# Shaping a minibinder against AF_1993

A tyrosine on a helix near the start of the target's chain marks one end of this site on AF_1993, an uncharacterized protein from Archaeoglobus fulgidus. A 93-residue minibinder meets it with helix 1, while the binder's strand 2 pairs with a target strand.

Target sequence: NYYYEANYDKELVAYDEGVFNDRVHFTSELLGPGTYRIIAGGTGIVEDIEIIDRSGNVVAKHEDTTNLLYGSSNSFVVRVNYAPPNPGEEYEATIEIYRYVEK

Starting binder: SKVRITIKIEADSPEEAKKLLEEILKFALELARKLGYTVRYRIKIEDGTIEIEIFVEAEDPEVAREFAKKIEQLAREIADQMGVKVEITIEVE

Computed backbone of the complex, before any changes:
């Protein structure tokens, strides 16, 4: 969002892209406490964005957005699940994760 | 035990909404730090509104509920002082 970004700097902490024809997921490194923007894109279906705690438990699942603004007071892992738009169809998947820092 | 606090902020300006959001989040994070709890949050920004969902997990459900009530009380107090409308929902899981 424009106003939020105008008051904070962002640091890219994860990026990946690829071409697939089956279900795949992206799993981030362990991210430290803070506020993050998670942007999942491409030509396939983004089924959900999951938040995983340090113990490996899924603590949140977001099915309603591909541009998630999320934060935690503890460390966590992001997992994004992708699917082809039609069975076996080739698709592109992308992921960008930014951490917000105060200016 | 998990508690979700949803605060929808309707302010005359984006700056007022952002200020209230920052005060609420600062308080929630500090309170969680003092009590040793993890706080997670999701922020949704639309024209004229900011919504924050705050998630708290505590071993004792009574403690989680008290945490949520303290956040609600603070949010309503600051919103009243600023003349900003808020809608607050607390859900226990």
């Amino acid at each position: 969002n424009y106003y939020y970004e105008a008051n904070y700097d962002k640091e890219l902490v994860a990026y990946d892209e690829g071409v697939f024809n089956d279900r795949v997921h992206f799993t981030s490194e362990l991210l430290g406490p803070g506020t993050y923007r998670i942007i999942a894109g491409g030509t396939g279906i983004v089924e959900d964005i999951e938040i995983i705690d340090r113990s490996g438990n899924v603590v949140a699942k977001h099915e309603d957005t591909t541009n998630l603004l999320y934060g935690s007071s503890n460390s966590f892992v992001v997992r994004v699940n992708y699917a082809p738009p039609n069975p076996g169809e080739e698709y592109e998947a992308t992921i960008e994760i930014y951490r917000y820092v105060e200016k | 035990s998990k508690v979700r606090i949803t605060i929808k902020i309707e302010a005359d300006s984006p700056e007022e909404a952002k200020k209230l959001l920052e005060e609420i989040l600062k308080f929630a994070l500090e309170l969680a730090r003092k009590l040793g709890y993890t706080v997670r949050y999701r922020i949704k920004i639309e024209d004229g509104t900011i919504e924050i969902e705050i998630f708290v997990e505590a071993e004792d459900p009574e403690v989680a509920r008290e945490f949520a009530k303290k956040i609600e009380q603070l949010a309503r107090e600051i919103a009243d002082q600023m003349g900003v409308k808020v809608e607050i929902t607390i859900e226990v899981e």

All structures and outcomes here are computed, not measured. Each design mutates the reference, meaning the best binder so far.

## Strand 2 and its neighbours

Problem: Imagine a binder that differs from the starting reference only by P14L+R42Y. How would its affinity compare?

Solution: Predicted affinity is lower, so the reference stays. In helix 1, Leu14 touches target Tyr3 as proline does. In strand 2, Tyr42 gains a hydrogen bond to target His62 and contact with target Tyr70, but loses arginine's salt bridge to target Asp64. That charge pair may matter, though neither mutation is tested alone.

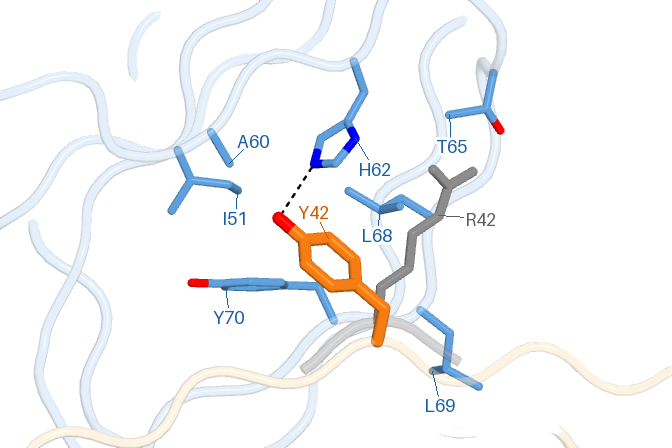
R42Y near target His62, Leu68 and Tyr70, with the old side chain gray, the new one orange and target residues blue. Here and below, any dashes link polar atoms that lie close in one sampled model; the text goes by what most predictions agree on, which may be fewer bonds.

Problem: How would you characterise the impact of Y37I+I45F on the bound state?

Solution: Its modelled stability is about unchanged, and neither mutation is kept. Ile45 in strand 2 meets target Asn1 and Tyr4; the larger phenylalanine also reaches target Tyr3 and Leu69, with no net benefit for the pair. Binder loop position 37 only grazes target Ser73 either way.

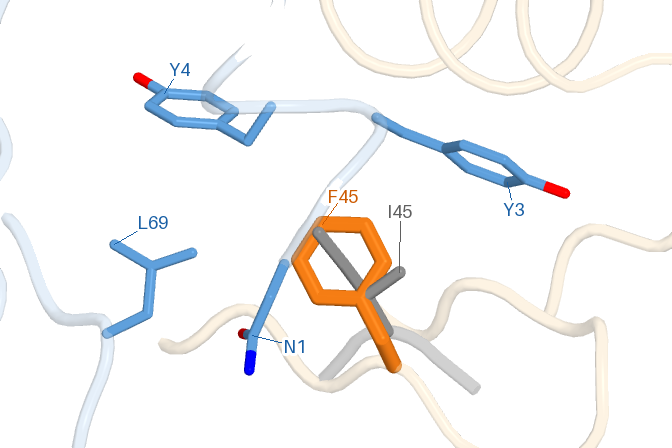
I45F beside target Asn1, Tyr3, Tyr4 and Leu69.

## Helix 1 and the following loop

Problem: Does K18R reduce the binder's affinity?

Solution: No, it raises predicted affinity slightly, and this design becomes the reference. Both lysine and arginine at this helix 1 position lie against target Asn7. Arginine spreads the same charge over a broader, flatter group, but the contacts do not explain the gain.

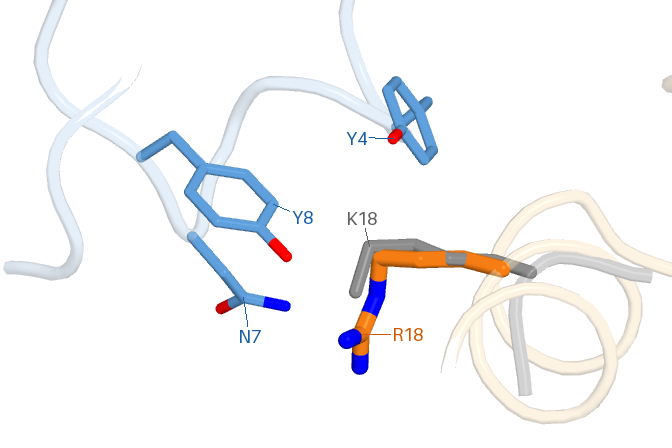
K18R beside target Tyr4, Asn7 and Tyr8.

Problem: Were the binder to carry R18K+E22R+Y37I, how would it fare?

Solution: It is predicted to fare slightly worse, so the reference stands. Lys18 touches target Tyr3 and hydrogen-bonds to target Asn7, while Ile37 stays peripheral. Farther along helix 1, Arg22 loses glutamate's hydrogen bond to target Tyr8 and only skims the surface. Losing that acceptor, undoing K18R, or both could account for the drop.

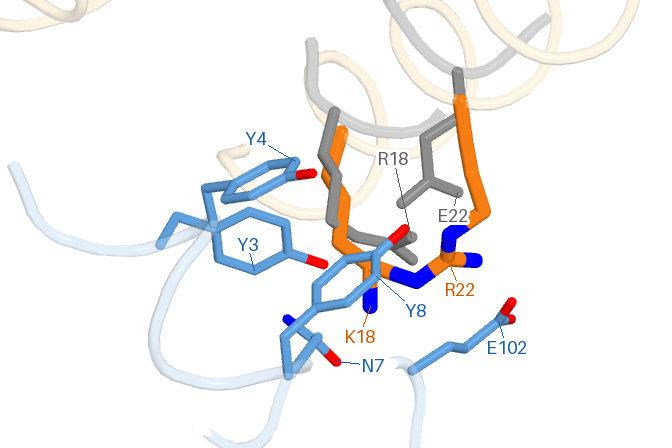
R18K+E22R near target Tyr3, Asn7, Tyr8 and Glu102.

Problem: Can I order R18K+Y37I+E57Q without worrying about losing binding?

Solution: As far as the prediction goes, yes: binding should hold steady, and the reference is unchanged. Lys18 meets target Asn7 as arginine does, Ile37 hardly reaches target Ser73, and position 57 in strand 3 has no lasting target contact before or after. Small opposing effects could be cancelling.

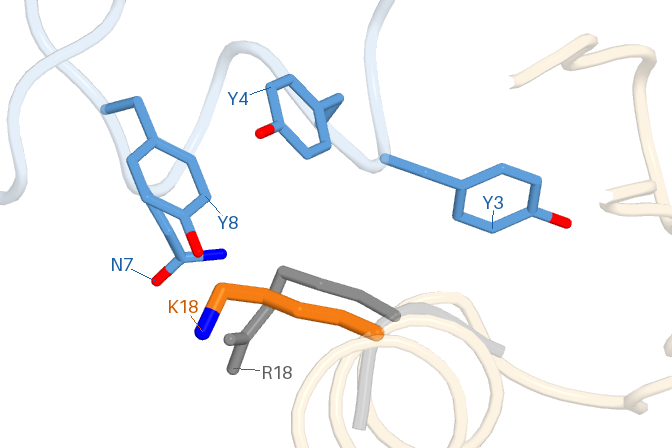
R18K beside target Tyr3, Tyr4, Asn7 and Tyr8.

Problem: Would you estimate that E15I improves, impairs or maintains binding?

Solution: It slightly impairs predicted binding and is dropped. Both side chains at this helix 1 position merely brush target Tyr3. Elsewhere, binder Glu22 comes close to target Glu102, and repulsion between these acids may contribute.

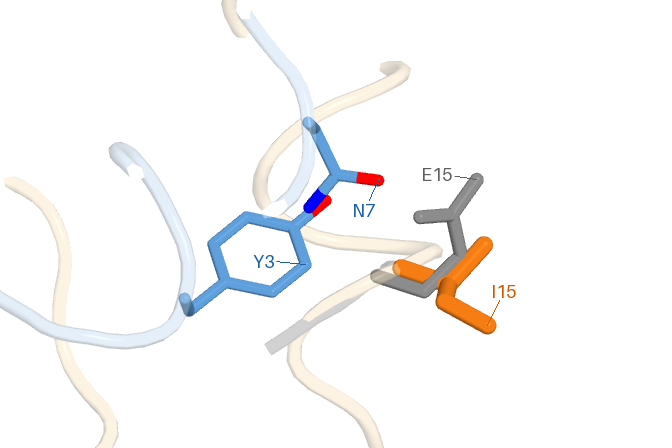
E15I near target Tyr3 and Asn7.

Problem: Imagine Y37I as the only change to the reference. How would affinity compare?

Solution: Computed affinity is slightly higher, and Ile37 joins Arg18 in the reference. Like tyrosine, isoleucine scarcely touches target Ser73, so the contacts offer no explanation. The gain does suggest that Y37I offsets the return to lysine in R18K+Y37I+E57Q.

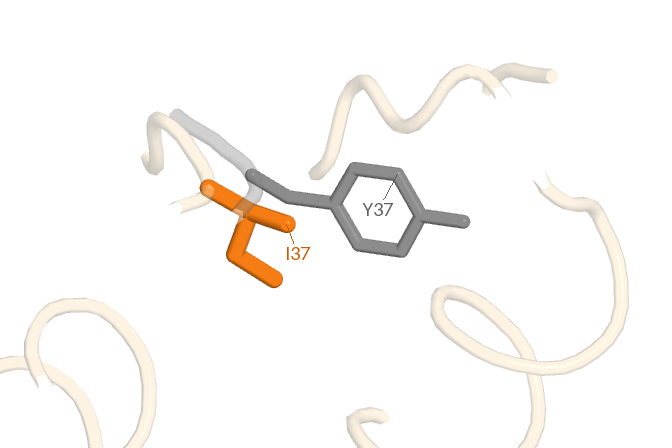
Y37I, with no target residue close enough to be drawn.

Problem: What does R18L+K19R+K26R do to the bound state?

Solution: It slightly stabilises the modelled complex, and all three helix 1 mutations are carried forward. Leu18 keeps arginine's contacts with target Tyr4 and Asn7 and adds target Tyr3, although binder Leu21 leaves target Tyr4. Positions 19 and 26 make no steady contact in either form. A nonpolar side chain plausibly suits the target's tyrosine rings, but leucine's share is not isolated.

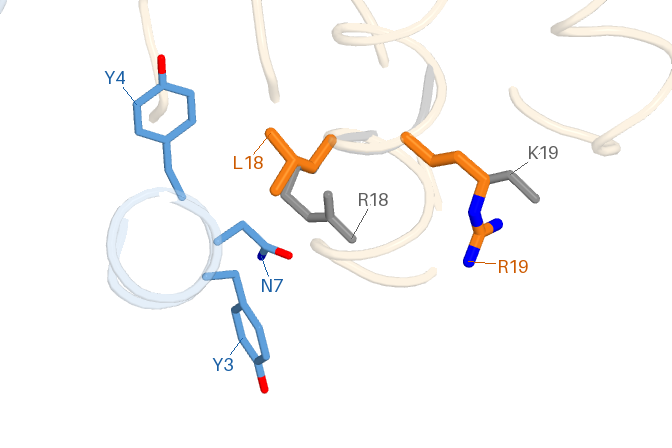
R18L+K19R with target Tyr3, Tyr4 and Asn7.

## The paired strands and the tyrosine patch

Problem: Does L18F+T38F+V39I reduce affinity?

Solution: No, predicted affinity stays about level, and the reference is retained. Phe18 extends leucine's contacts to target Tyr8. In strand 2, Phe38 rests against target Asn74 but lacks the hydroxyl with which threonine hydrogen-bonds to it. Ile39 preserves valine's backbone bonds to target Ser73. A gain on the helix may balance a loss on the strand.

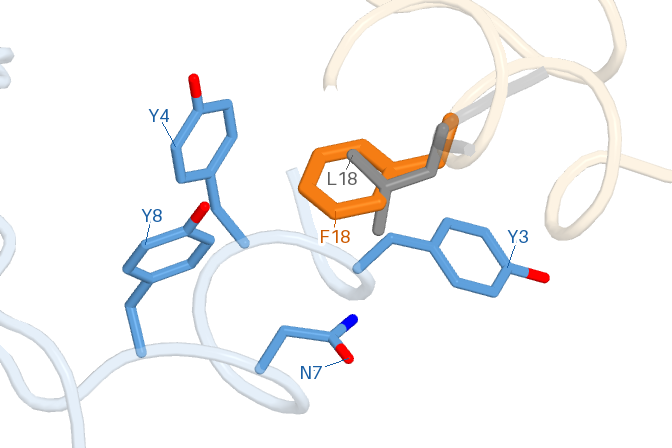
L18F beside target Tyr3, Tyr4, Asn7 and Tyr8.

Problem: How would a binder carrying T38N+V39Q+I45M fare against the reference?

Solution: It is predicted to do far worse and is discarded. The mutated strand 2 positions keep their partners: Asn38 bonds to target Asn74, though with less packing, Gln39 holds target Ser73 through its backbone, and Met45 meets target Asn1 and Tyr4. Helix 1 changes more, as Pro14 loses target Tyr3 and Leu18 trades target Tyr4 and Asn7 for target Tyr2. Together the mutations seem to disturb how the helix sits.

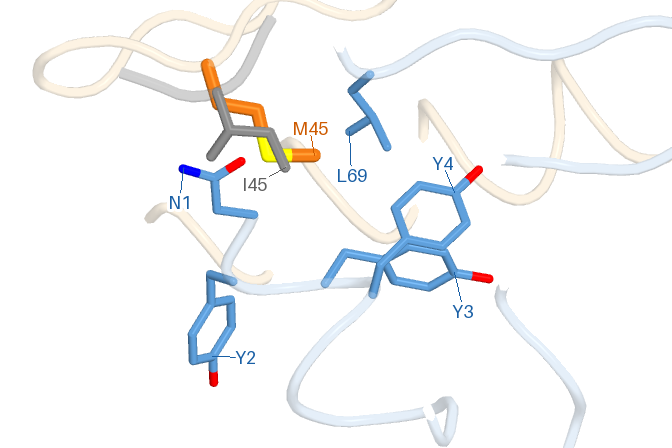
I45M among target Asn1, Tyr2, Tyr3, Tyr4 and Leu69.

Problem: Can I order L18F+T38M and expect to keep binding strength?

Solution: No, predicted binding drops, and the reference stays. Phe18 gains target Tyr8 but gives up target Tyr3, while Met38 touches target Asn74 without threonine's hydrogen bond. Binder Leu29 also leaves target Ser73. New contacts, including a salt bridge from binder Lys44 to target Asp64, apparently fail to compensate.

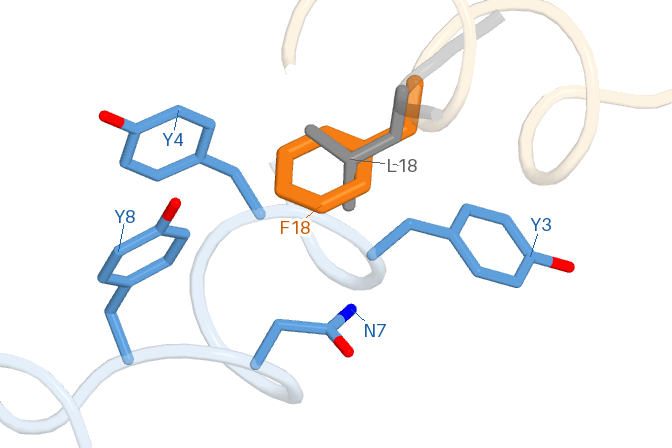
L18F near target Tyr3, Tyr4, Asn7 and Tyr8.

Problem: Is T38F+V39I likely to improve, impair or maintain binding?

Solution: It is expected to impair binding slightly and is not kept. Ile39 retains the backbone bonds to target Ser73, but Phe38 again forfeits the hydrogen bond to target Asn74. Helix 1 loses contacts with target Asn7, Tyr8 and Ser73, despite gains elsewhere. Since the same pair breaks even with L18F added, Phe18 appears helpful in that setting.

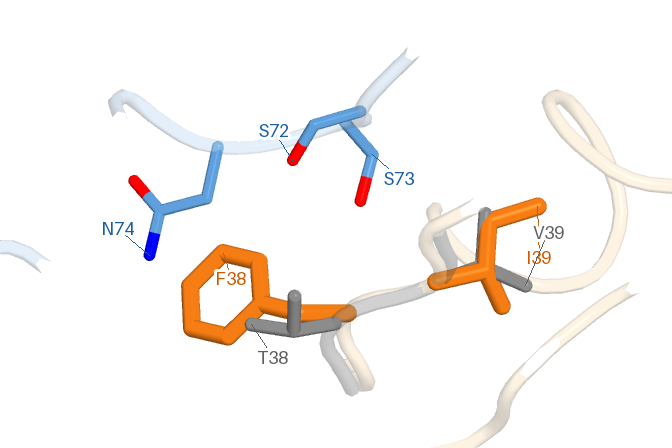
T38F+V39I alongside target Ser72, Ser73 and Asn74.

Problem: Suppose the binder differs from the reference only by L18F+V39I+I50F. How does its affinity compare?

Solution: Predicted affinity is higher, making this the new reference. Phe18 keeps leucine's contacts with target Tyr3, Tyr4 and Asn7. In strand 3, Phe50 reaches target Tyr3, where isoleucine has no steady contact. The Ile39 backbone adds a hydrogen bond to target Ser72, and binder Tyr41 gains one to the backbone of target Gly34. Aromatic packing and a closer strand fit may both help, but the credit belongs to the combination.

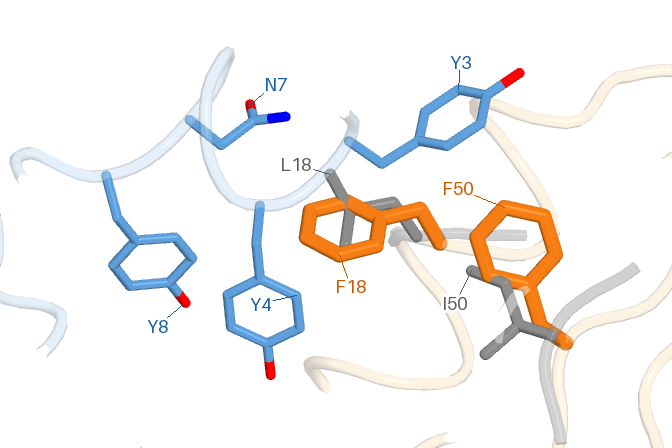
L18F+I50F around target Tyr3, Tyr4, Asn7 and Tyr8.

Problem: How does Y41N+F50M affect the bound state?

Solution: The modelled complex is greatly destabilised, so the reference stands. Tyr41 in strand 2 lies against target Thr35, Gly71 and Ser72 and hydrogen-bonds to target Gly34 and Thr35. The shorter asparagine keeps the backbone pairing with target Gly71 and bonds to the nearby backbone, but no longer reaches target Gly34 or Thr35. Met50 loses target Tyr3, and the binder shifts, taking Phe18 off target Tyr3 and Tyr4. Either lost ring, or both, may anchor the binder's position.

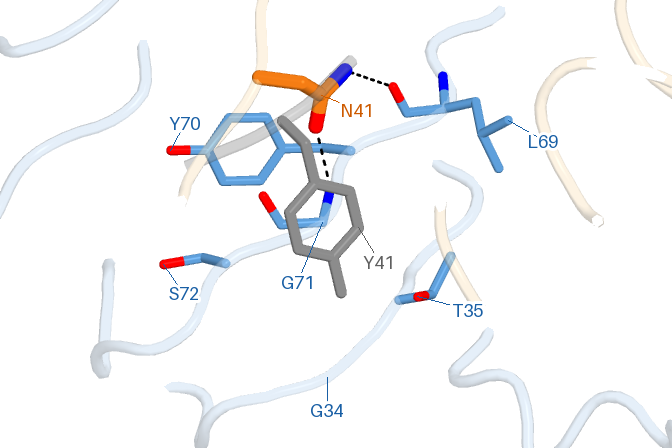
Y41N with target Gly34, Thr35 and Leu69 through Ser72.

## The flanks of strand 2

Problem: Does I37L+E46T lower affinity for the target?

Solution: No, computed affinity is about the same, and neither mutation is adopted. Leu37, like isoleucine, only grazes target Ser73, and position 46 in strand 2 has no steady partner either way. Hydrogen bonds from binder Thr38 to target Asn74 and binder Arg40 to target Tyr70 disappear, while binder Arg42 gains contact with that tyrosine. Neither bond therefore seems indispensable.

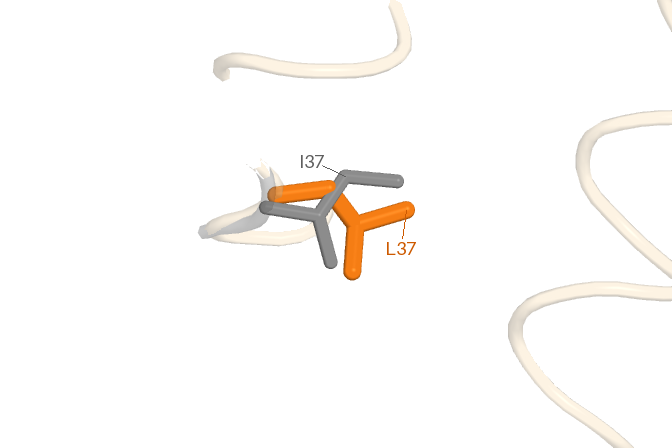
I37L, with no target residue near enough to appear.

Problem: Were the binder to carry T38F+E46Y, how would it compare?

Solution: It is predicted to be slightly worse and is set aside. Phe38 exchanges threonine's hydrogen bond to target Asn74 for packing against target Ser73 and Asn74, while Tyr46, like glutamate, finds no lasting contact. These small polar target residues probably offer a phenyl ring little.

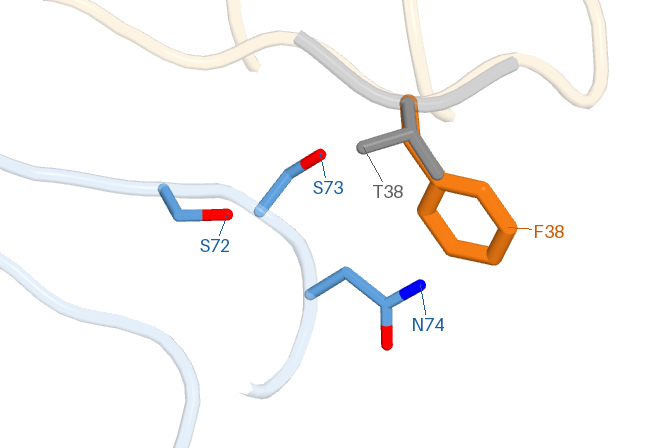
T38F beside target Ser72, Ser73 and Asn74.

Problem: Can I order T38M without concern for binding?

Solution: Not quite: predicted binding slips slightly, so Thr38 stays. Methionine leans on target Asn74 but loses the hydrogen bond. This isolates a modest preference for threonine, plausibly reflecting both its hydroxyl and its branched shape, which suits strands.

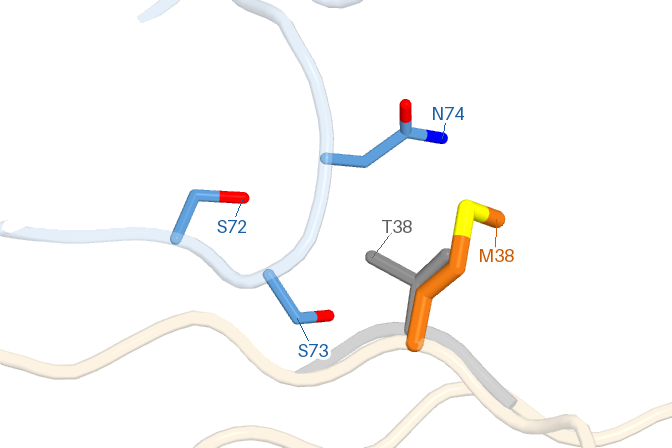
T38M beside target Ser72, Ser73 and Asn74.

## The whole interface

The best design carries L18F+K19R+K26R+Y37I+V39I+I50F, with position 18 passing from the starting lysine through arginine and leucine to phenylalanine. It is predicted to bind far better than the starting binder, with a confidently modelled interface.

Best design: SKVRITIKIEADSPEEAFRLLEEILRFALELARKLGITIRYRIKIEDGTFEIEIFVEAEDPEVAREFAKKIEQLAREIADQMGVKVEITIEVE

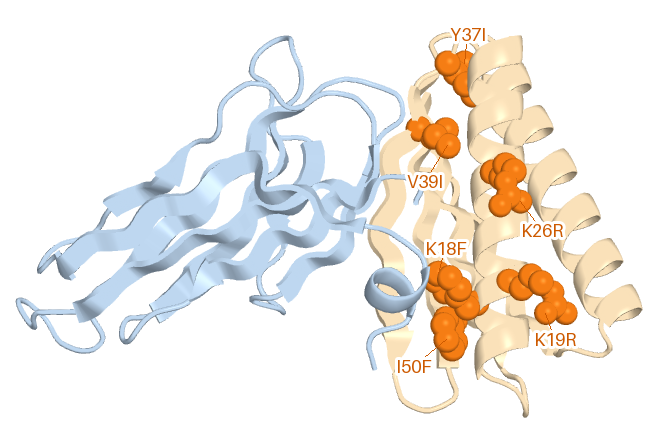
The final complex, with the target pale blue, the binder pale orange and side chains that differ from the start as orange spheres.

The predictions favor a binder whose strand 2 pairs through positions 39, 41 and 43 with the backbone of target Ser73, Gly71 and Leu69. Along that strand they favor threonine at 38 for target Asn74, valine or isoleucine at 39, a tyrosine at 41 long enough to reach target Gly34 and Thr35, and arginine at 42 opposite target Asp64. Binder Arg40 and Ile43 add packing, though alternatives are untested.

Around target Tyr3 and Tyr4, the predictions favor a nonpolar, aromatic surface, supplied by binder Phe18 and Phe50 alongside Pro14 and Ile45, with Glu22 accepting a hydrogen bond from target Tyr8. They mildly disfavor bulky nonpolar residues at binder position 38 and isoleucine at 15. The combinations most worth avoiding are Y41N+F50M and T38N+V39Q+I45M, which both put amide side chains into the paired strand and disturb helix 1's modelled contacts with the target's tyrosines.